# A nanobody and a YciI family protein, mutant by mutant

The target is a YciI family protein from Maritalea, or possibly one domain of it.

Target sequence: MKNFFVDLEYVVPLKEAEKHFDAHMEFVETGYEKGYFVTTGPKVPRTGGVIFAKAEDRAEFEAFCATDPFVIEGVAKITITEFIARRVIDDAGGTFARPK

Starting nanobody, numbered sequentially along the chain: DVQLVESGGGLVQAGGSLRLSCAASGFTYRPVYEYWGRQAPGKGREWVSGINPVNGETAYASSVKGRFTISRDNAKNTLYLQMNNLKPEDTALYYCVKIAFDDDEETGTSTPIIYWGQGTQVTVSS

This is the structural model for those sequences.
Amino acid sequence: MKNFFVDLEYVVPLKEAEKHFDAHMEFVETGYEKGYFVTTGPKVPRTGGVIFAKAEDRAEFEAFCATDPFVIEGVAKITITEFIARRVIDDAGGTFARPK
Amino acid sequence: DVQLVESGGGLVQAGGSLRLSCAASGFTYRPVYEYWGRQAPGKGREWVSGINPVNGETAYASSVKGRFTISRDNAKNTLYLQMNNLKPEDTALYYCVKIAFDDDEETGTSTPIIYWGQGTQVTVSS
Repeated sequence: MKNFFVDLEYVVPLKEAEKHFDAHMEFVETGYEKGYFVTTGPKVPRTGGVIFAKAEDRAEFEAFCATDPFVIEGVAKITITEFIARRVIDDAGGTFARPK
Repeated sequence: DVQLVESGGGLVQAGGSLRLSCAASGFTYRPVYEYWGRQAPGKGREWVSGINPVNGETAYASSVKGRFTISRDNAKNTLYLQMNNLKPEDTALYYCVKIAFDDDEETGTSTPIIYWGQGTQVTVSS
């Protein structure tokens, strides 16, 4: 199990990105249903969004992220960073994948 | 040079069938997602069907489910769309898209690279 951070940056005006918001939210719901997403939300200021996720395999997670309507329609650029959760607060014990 | 070349479009009567092909060459990165989109005159792009080339999972827009079948020939590196029971509303420019990730092992980051075909026209007469 690996941890991922996804940085999503709008590359079009917010008004243009909002045309795809409903389809993007379906993608987000699927990410939670599949057990990938830990937390998701807009940046402050709202220049894009962030996703914290976990998956067994990087290529598996990349394939899922490629289905995001924001990526498909070219309204956002994403960057996927894999990280190791070396330390986690006690109340978040199941939130991130731990190293073996 | 990456090239995606669609073929198999044309004029067909309603109820007919066509098979679209998307031949790919020149890839440095292996795609993790592939799909067909279409664009009717005066309308936006519509995602039609996608496939994960690694595990073979497929998905379809509700408007084409049961009539269209996406598939791959891995040996020929070719993506297909079998279109059956065609309707006038299926008239559009059909294009293939492949999405890969450029993985940077030094930084542990990856970004998508999107490859587009030029499209092949499908016209369905009543």

All structures and binding effects described here come from computation, not from measurement.

## 1. p.Pro31Lys/p.Pro112Glu

Binder Pro31, in CDR1, has no stable contact, while Pro112, in CDR3, rests against target Val71 and Ile78. Here the two mutations sharply lower predicted binding, and the starting design remains the running best. The mutant has no reliable bound arrangement, so its contacts cannot explain the loss.

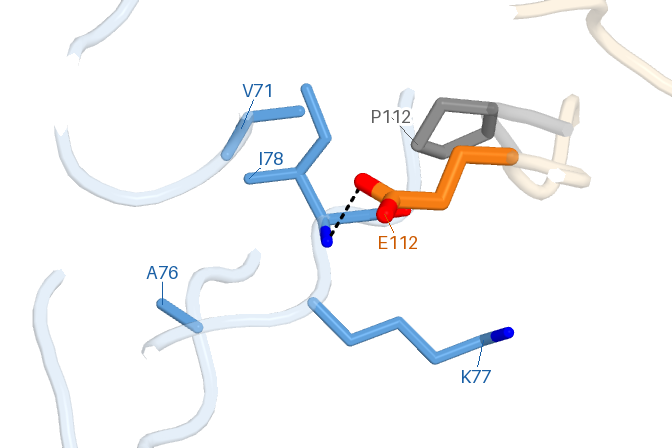
p.Pro112Glu near target Val71, Lys77 and Ile78, with the old side chain gray, the new one orange and target residues blue. Dashes in these pictures mark polar contacts in a single prediction; only those that persist from model to model count as bonds in the text.

## 2. p.Pro31Lys/p.Val54Gly

Neither Pro31 nor Val54, in CDR2, touches the target consistently. As a result of this pair, predicted affinity falls steeply, and the mutant is discarded. Its placement is uncertain. Both mutations add backbone freedom, which might unsettle the loops in this background.

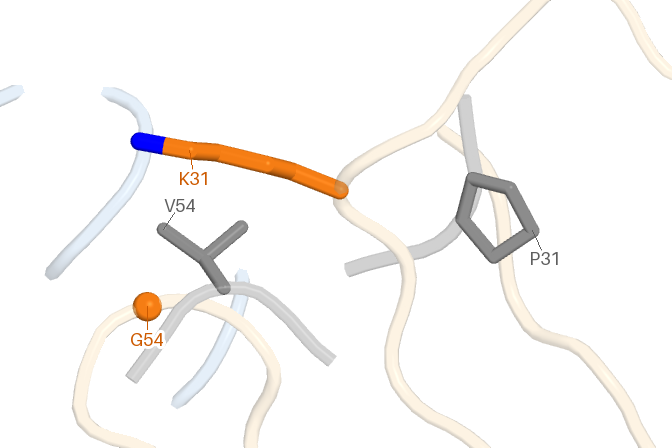
p.Pro31Lys/p.Val54Gly laid onto the earlier design's pose, with no target residue close enough to draw.

## 3. p.Pro31Lys/p.Thr109Gln

The Pro31 mutation now accompanies one at CDR3 Thr109, which lies against target strand residues Thr79 and Thr81. Swapping in both is expected to leave a much weaker binder, and neither is kept. Again no convincing complex emerges. Lys31 is common to these three mutants, making it a suspect in this background, though it is not tested alone.

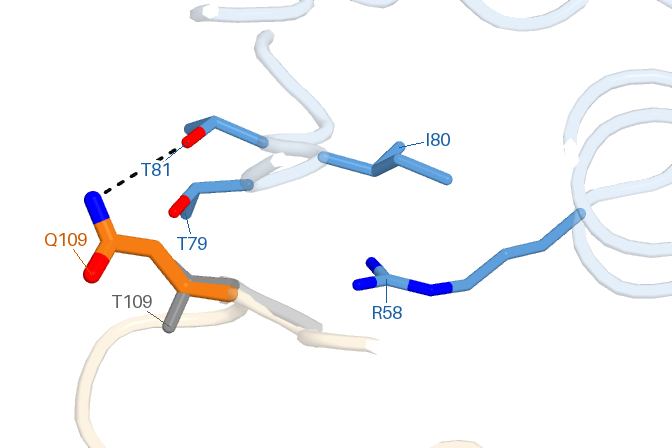
p.Thr109Gln beside target Thr79, Ile80 and Thr81.

## 4. p.Val32Arg/p.Ser110Ile

CDR1 Val32 touches target helix residues Glu62 and Ala63. CDR3 Ser110 hydrogen-bonds to target Arg58 and Glu62 and pairs backbone to backbone with Ile80. The mutant is predicted to bind more loosely than the running best and is set aside. Its position is unresolved, but isoleucine lacks serine's hydroxyl, and arginine may be too large for the space valine occupies.

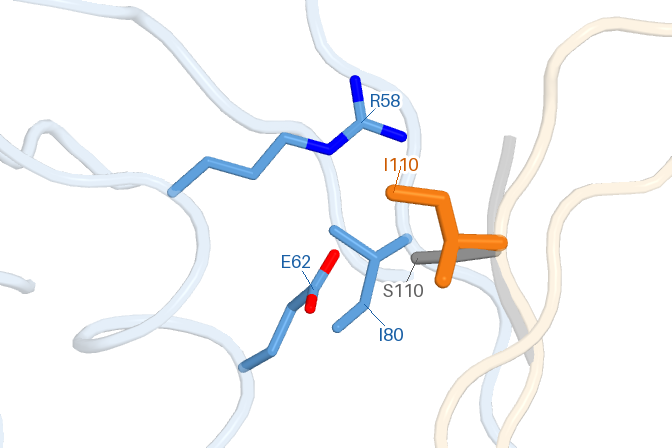
p.Ser110Ile among target Arg58, Glu62 and Ile80.

## 5. p.Asn55Asp/p.Asp103Tyr

CDR2 Asn55 has no lasting contact, and CDR3 Asp103 sits near target Glu62, another negative charge. The computed outcome is a gain in binding, and this mutant becomes the running best. Tyr103 lies against target Arg58, which loses its hydrogen bond to binder Ser110, while Asp55 stays free. Relief of charge repulsion and an aromatic ring beside arginine are plausible reasons, although the two mutations are not separated.

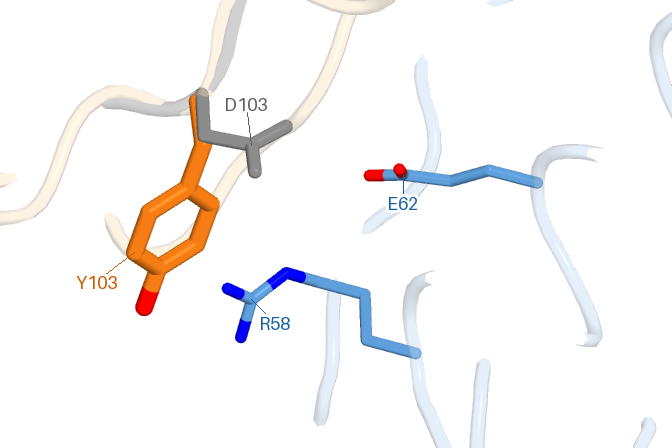
p.Asp103Tyr beside target Arg58 and Glu62.

## 6. p.Phe101Tyr/p.Tyr103Ser

CDR3 Phe101 nestles against target Glu62, Ile78 and Ile80, and Tyr103 against Arg58. The modelled interaction loses much of its strength, so both mutations are dropped. Tyr101 hydrogen-bonds to the backbone of target Glu62 but leaves Ile78, and Ser103 only grazes Glu62. Binder Ser110 regains target Arg58, while binder Tyr33 loses Ala66. The added hydrogen bonds apparently cannot replace the lost packing.

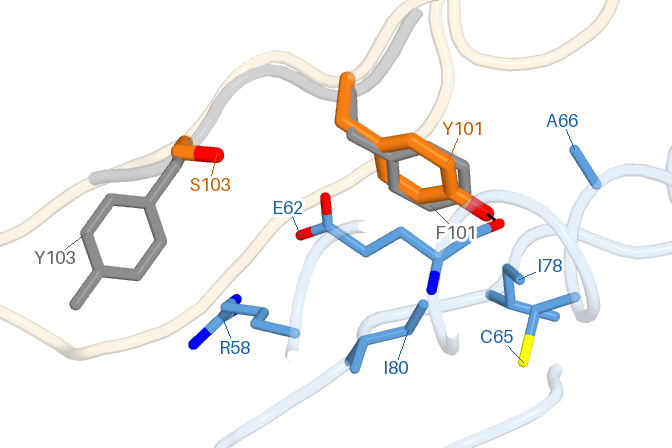
p.Phe101Tyr/p.Tyr103Ser with target Arg58, Glu62, Ile78 and Ile80.

## 7. p.Gly108Leu/p.Pro112Tyr

In CDR3, Gly108 brushes target Ile80, Thr81 and Glu82, and Pro112 meets Ile78. Here the pair greatly lowers predicted binding and is rejected. No dependable complex is found. Two bulky side chains may crowd the loop where it follows the target strand.

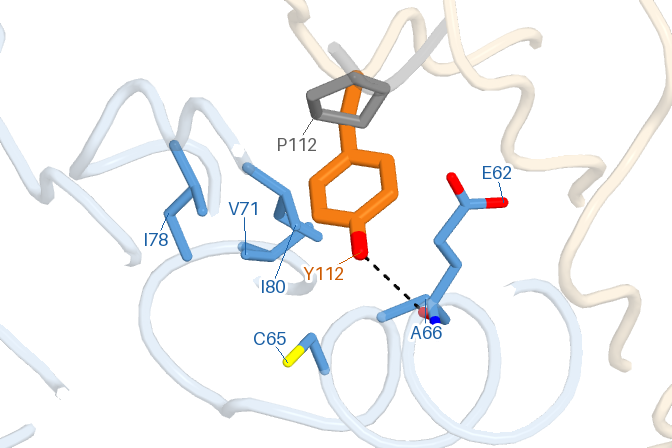
p.Pro112Tyr near target Val71, Ile78 and Ile80.

## 8. p.Tyr35Val/p.Tyr103Asn/p.Pro112Lys

Binder Tyr35, in CDR1, contacts target Ile72, Tyr103 contacts Arg58, and Pro112 contacts Ile78. With these three mutations, computed affinity decreases greatly, and the running best stands. Val35 still reaches target Ile72, Asn103 hydrogen-bonds to Arg58, and Lys112 touches Val71 and Ile78 while bonding to the backbone of Ala76. These contacts do not explain the loss, though removing two aromatic rings and placing a positive charge near target Lys77 could both be costly.

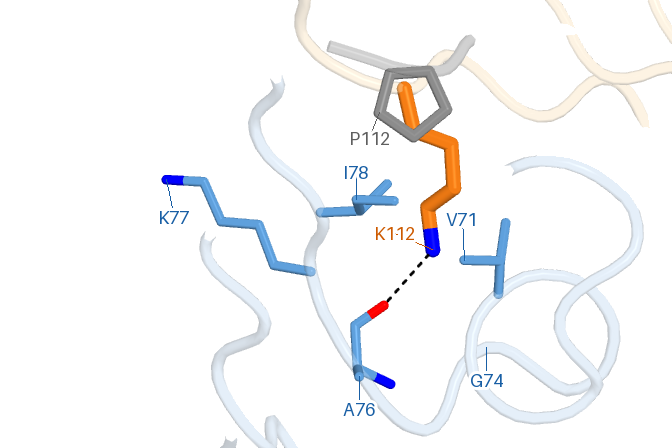
p.Pro112Lys near target Val71, Ala76, Lys77 and Ile78.

## 9. p.Val32Ser/p.Val54Gly/p.Pro112Glu

Binder Val32 touches target Ala63, Val54 has no regular partner, and Pro112 rests on Ile78. Swapping in all three is predicted to give a stronger binder, which becomes the running best. Ser32 keeps target Ala63, Gly54 remains free, and Glu112 lies along Lys77 and hydrogen-bonds to the backbone of Ile78. Binder Thr109 gains a hydrogen bond to target Thr81, while binder Thr111 loses Thr79.

Unlike proline, glutamate has a backbone NH to offer a strand, and its charge suits a neighboring lysine, which may contribute. Glu112 and Gly54 each appeared in an earlier losing mutant, so context evidently matters.

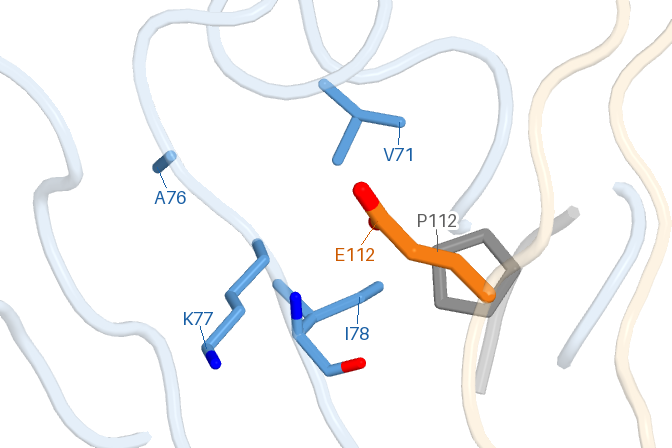
p.Pro112Glu beside target Lys77 and Ile78.

## 10. p.Pro31Lys/p.Thr109Gln

This pair returns in the new background, where Pro31 is still free and Thr109 touches target Thr79 and hydrogen-bonds to Thr81. The prediction is looser binding than the running best, so the pair is not retained. Gln109 preserves both contacts, while Lys31 only skims target Asp57, Ala59, Glu60 and Ala63. Binder Asp55 gains a salt bridge to target Lys34, but binder Gly108 loses a backbone bond to Glu82, and Ser32 and Trp47 lose their packing. This mixed exchange identifies no single cause.

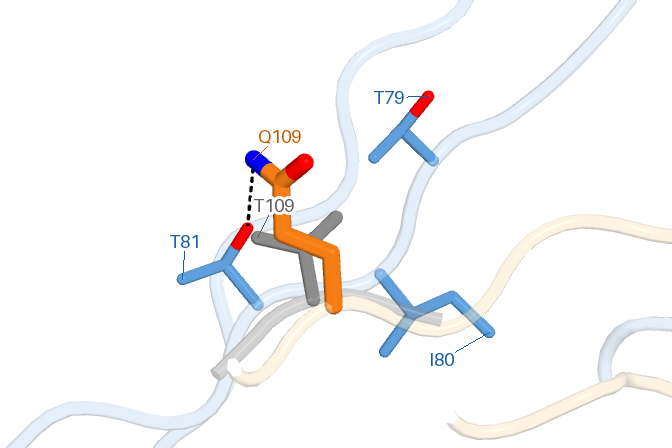
p.Thr109Gln along target Thr79, Ile80 and Thr81.

## 11. p.Tyr35Asp/p.Ser110Arg

Tyr35 lies against target Ile72 and hydrogen-bonds to its backbone. Ser110 bonds to target Glu62 and the backbone of Ile80. The computed outcome is a large loss of binding, and the mutant is abandoned. It has no trustworthy placement. Aspartate is a poor partner for isoleucine, and arginine may not fit where serine does, even beside a glutamate.

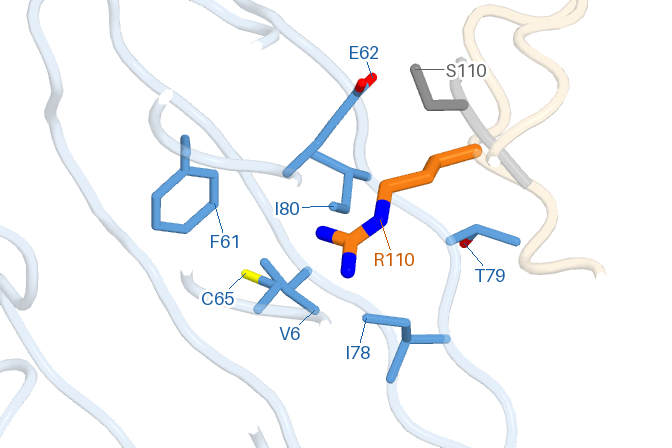
p.Ser110Arg laid onto the earlier design's pose, near target Glu62, Ile78 and Ile80.

## 12. p.Pro31Lys/p.Pro53Leu

Neither Pro31 nor CDR2 Pro53 has a stable contact. The modelled interaction gains strength, making this mutant the running best. Lys31 forms a salt bridge with target Asp57 and lies against Ala59 and Glu60, an acidic patch suited to lysine. Leu53 makes no lasting contact. Binder Asn52 gains target Ala63 and Thr67, and binder Tyr33 gains Ile72, while Ser32 and Trp47 lose packing and Tyr35 loses its hydrogen bond.

Since Lys31 accompanied losses with other partners, replacing Pro53 may help the loops settle so that the lysine can engage.

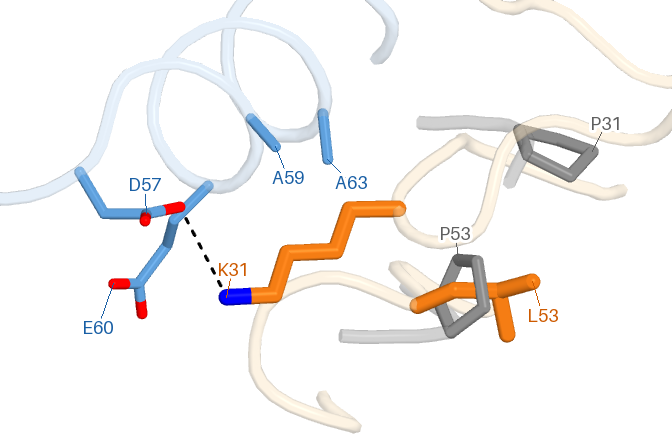
p.Pro31Lys/p.Pro53Leu with target Asp57, Ala59, Glu60 and Ala63, the old binder laid onto the new pose.

## 13. p.Thr109Gln/p.Glu112Gln

Thr109 now touches target Thr81, while Glu112 lies along Lys77 and bonds to the backbone of Ile78. Here the mutations keep predicted binding about steady, and the running best is unchanged. Gln109 shifts to target Thr79, and Gln112 retains both of glutamate's contacts. The negative charge at binder position 112 therefore seems dispensable.

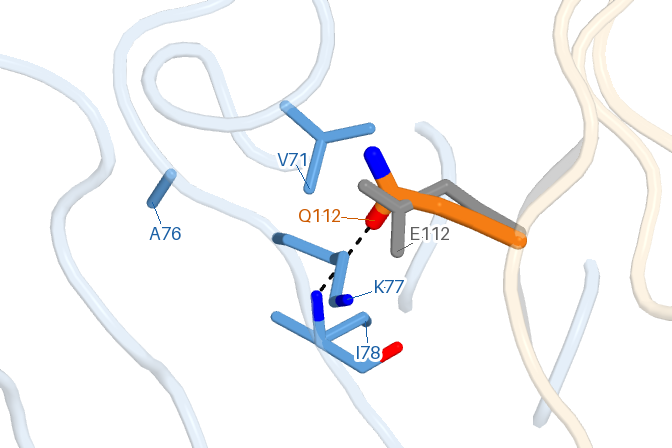
p.Glu112Gln beside target Lys77 and Ile78.

## 14. p.Tyr33Gln/p.Asp55Glu

CDR1 Tyr33 spans target Ala66, Thr67 and Ile72, and Asp55 now forms a salt bridge with Lys34. As a result of these mutations, predicted affinity drops sharply, and neither is adopted. Gln33 no longer reaches target Ile72, and binder Phe101 loses Cys65. Glu55 keeps the salt bridge and hydrogen-bonds to target Tyr36, but approaches the like charge of Glu60. Reduced packing and new repulsion may both contribute.

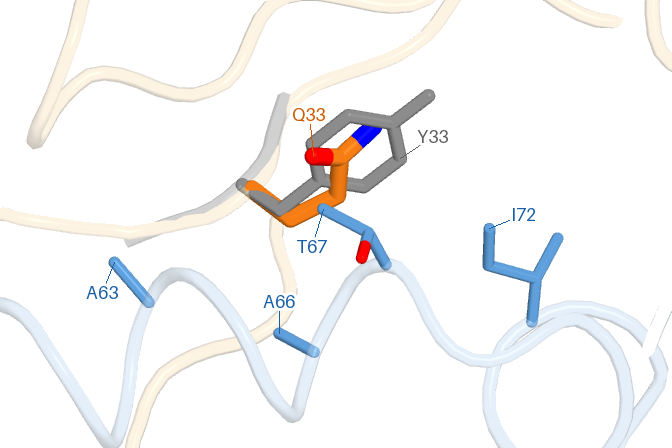
p.Tyr33Gln against target Ala66, Thr67 and Ile72.

## 15. p.Arg30Ser/p.Thr109Gln/p.Ile114Thr

CDR1 Arg30 has no regular contact, Thr109 touches target Thr81, and CDR3 Ile114 just brushes Val71. Swapping in the three is expected to leave a roughly equal binder, so the running best stays. Ser30 and Thr114 are free, while Gln109 touches target Thr79 and hydrogen-bonds to Thr81. Binder Glu112 gains a salt bridge to target Lys77, Tyr35 regains its bond to Ile72, and Phe101 loses Cys65. The mutated positions appear tolerant, and the extra polar contacts bring no net advantage.

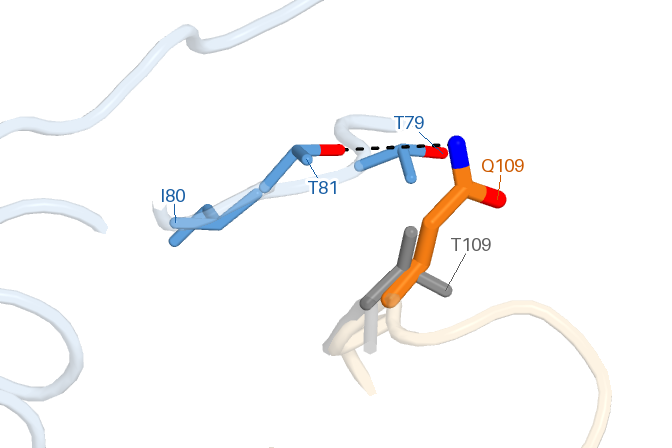
p.Thr109Gln facing target Thr79 and Thr81.

## 16. p.Lys31Val/p.Thr109Tyr

Lys31 pairs with target Asp57 and lies against Ala59 and Glu60, while Thr109 touches Thr81. Predicted binding is on par with the running best, which is retained. Val31 loses all of lysine's stable contacts, and Tyr109 rests on target Thr79. Binder Ser32 regains target Ala63, while Asn52 and Ile99 lose some packing. Either the salt bridge contributes little or other changes offset its loss.

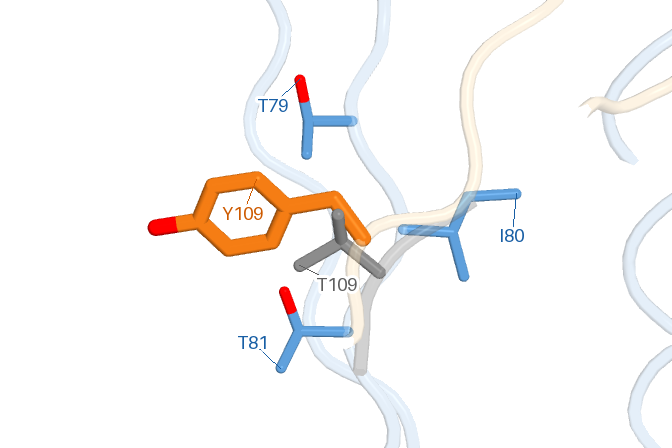
p.Thr109Tyr over target Thr79, Ile80 and Thr81.

## 17. p.Tyr33Thr/p.Gly54Leu/p.Phe101Ile

Tyr33 covers target Ala66, Thr67 and Ile72, and Gly54 grazes Glu60 and Ala63. Phe101 contacts target Glu62, Cys65, Ala66, Ile78 and Ile80. The computed outcome is a severe loss of binding, and all three are discarded. No credible complex results. Smaller side chains probably cannot fill the space of the two rings, and leucine may crowd the target helix.

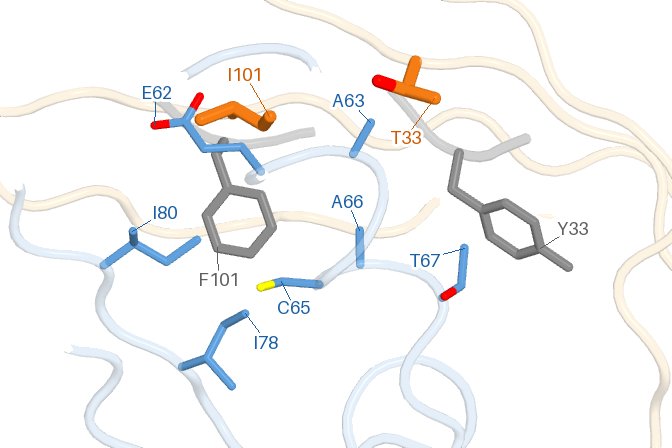
p.Phe101Ile/p.Tyr33Thr with target Cys65, Ala66, Thr67, Ile78 and Ile80.

## 18. p.Asp55Met/p.Thr111Val

Asp55 pairs with target Lys34, and CDR3 Thr111 rests on Thr79. The modelled interaction becomes far weaker, leaving the running best in place. Met55 trades the salt bridge for contact with target Glu60, and Val111 only brushes Ile78 and Thr79. The lost charge pair and the looser fit along the strand are both plausible causes.

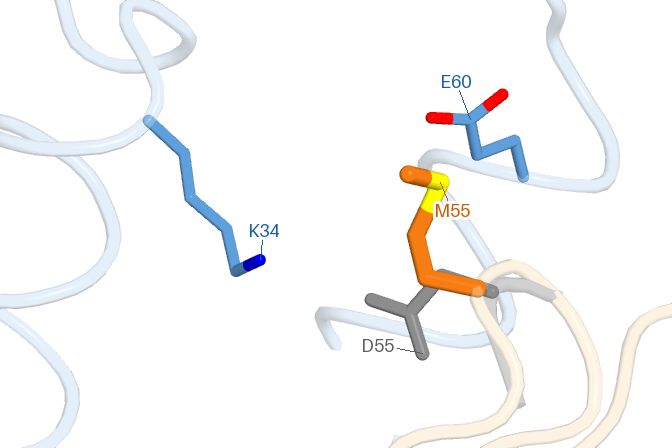
p.Asp55Met between target Lys34 and Glu60.

## What the target asks of a binder

The best design overall is mutant 12, carrying p.Pro31Lys/p.Val32Ser/p.Pro53Leu/p.Val54Gly/p.Asn55Asp/p.Asp103Tyr/p.Pro112Glu. Its predicted binding is far better than that of the starting design, with moderate confidence in the modelled interface.

Final sequence: DVQLVESGGGLVQAGGSLRLSCAASGFTYRKSYEYWGRQAPGKGREWVSGINLGDGETAYASSVKGRFTISRDNAKNTLYLQMNNLKPEDTALYYCVKIAFDYDEETGTSTEIIYWGQGTQVTVSS

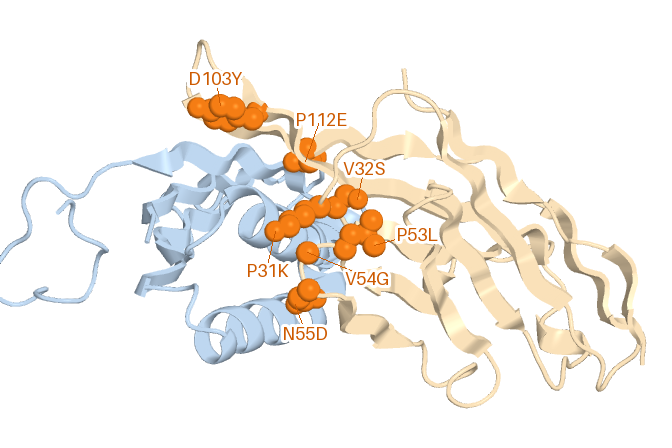
The whole final complex, with the target pale blue, the binder pale orange and side chains that differ from the start as orange spheres.

Every mutant combines mutations, so preferences at individual positions are inferences. The predictions favor an aromatic and hydrophobic center. Binder Phe101 lies between the target's helix and its strand residues Ile78 and Ile80, while binder Tyr33, Tyr35 and Ile99 gather around target Ile72. Binder Tyr103 covers target Arg58.

Along the target strand, they favor a small Ser110 that bonds to target Glu62 and the backbone of Ile80, threonine at 111, and glutamate or glutamine at 112 to bond with the backbone of target Ile78. Binder position 109 accepts threonine, glutamine or tyrosine in the final background. At the rim, binder Asp55 and Glu57 complement target Lys34. Binder Lys31 suits target Asp57, but it depends on context and appears replaceable.

The predictions argue against shrinking the aromatic residues, adding bulk at binder positions 108 or 110, and bringing like charges near target Glu60, Glu62 or Lys77. They favor preserving close packing over trading it for additional hydrogen bonds.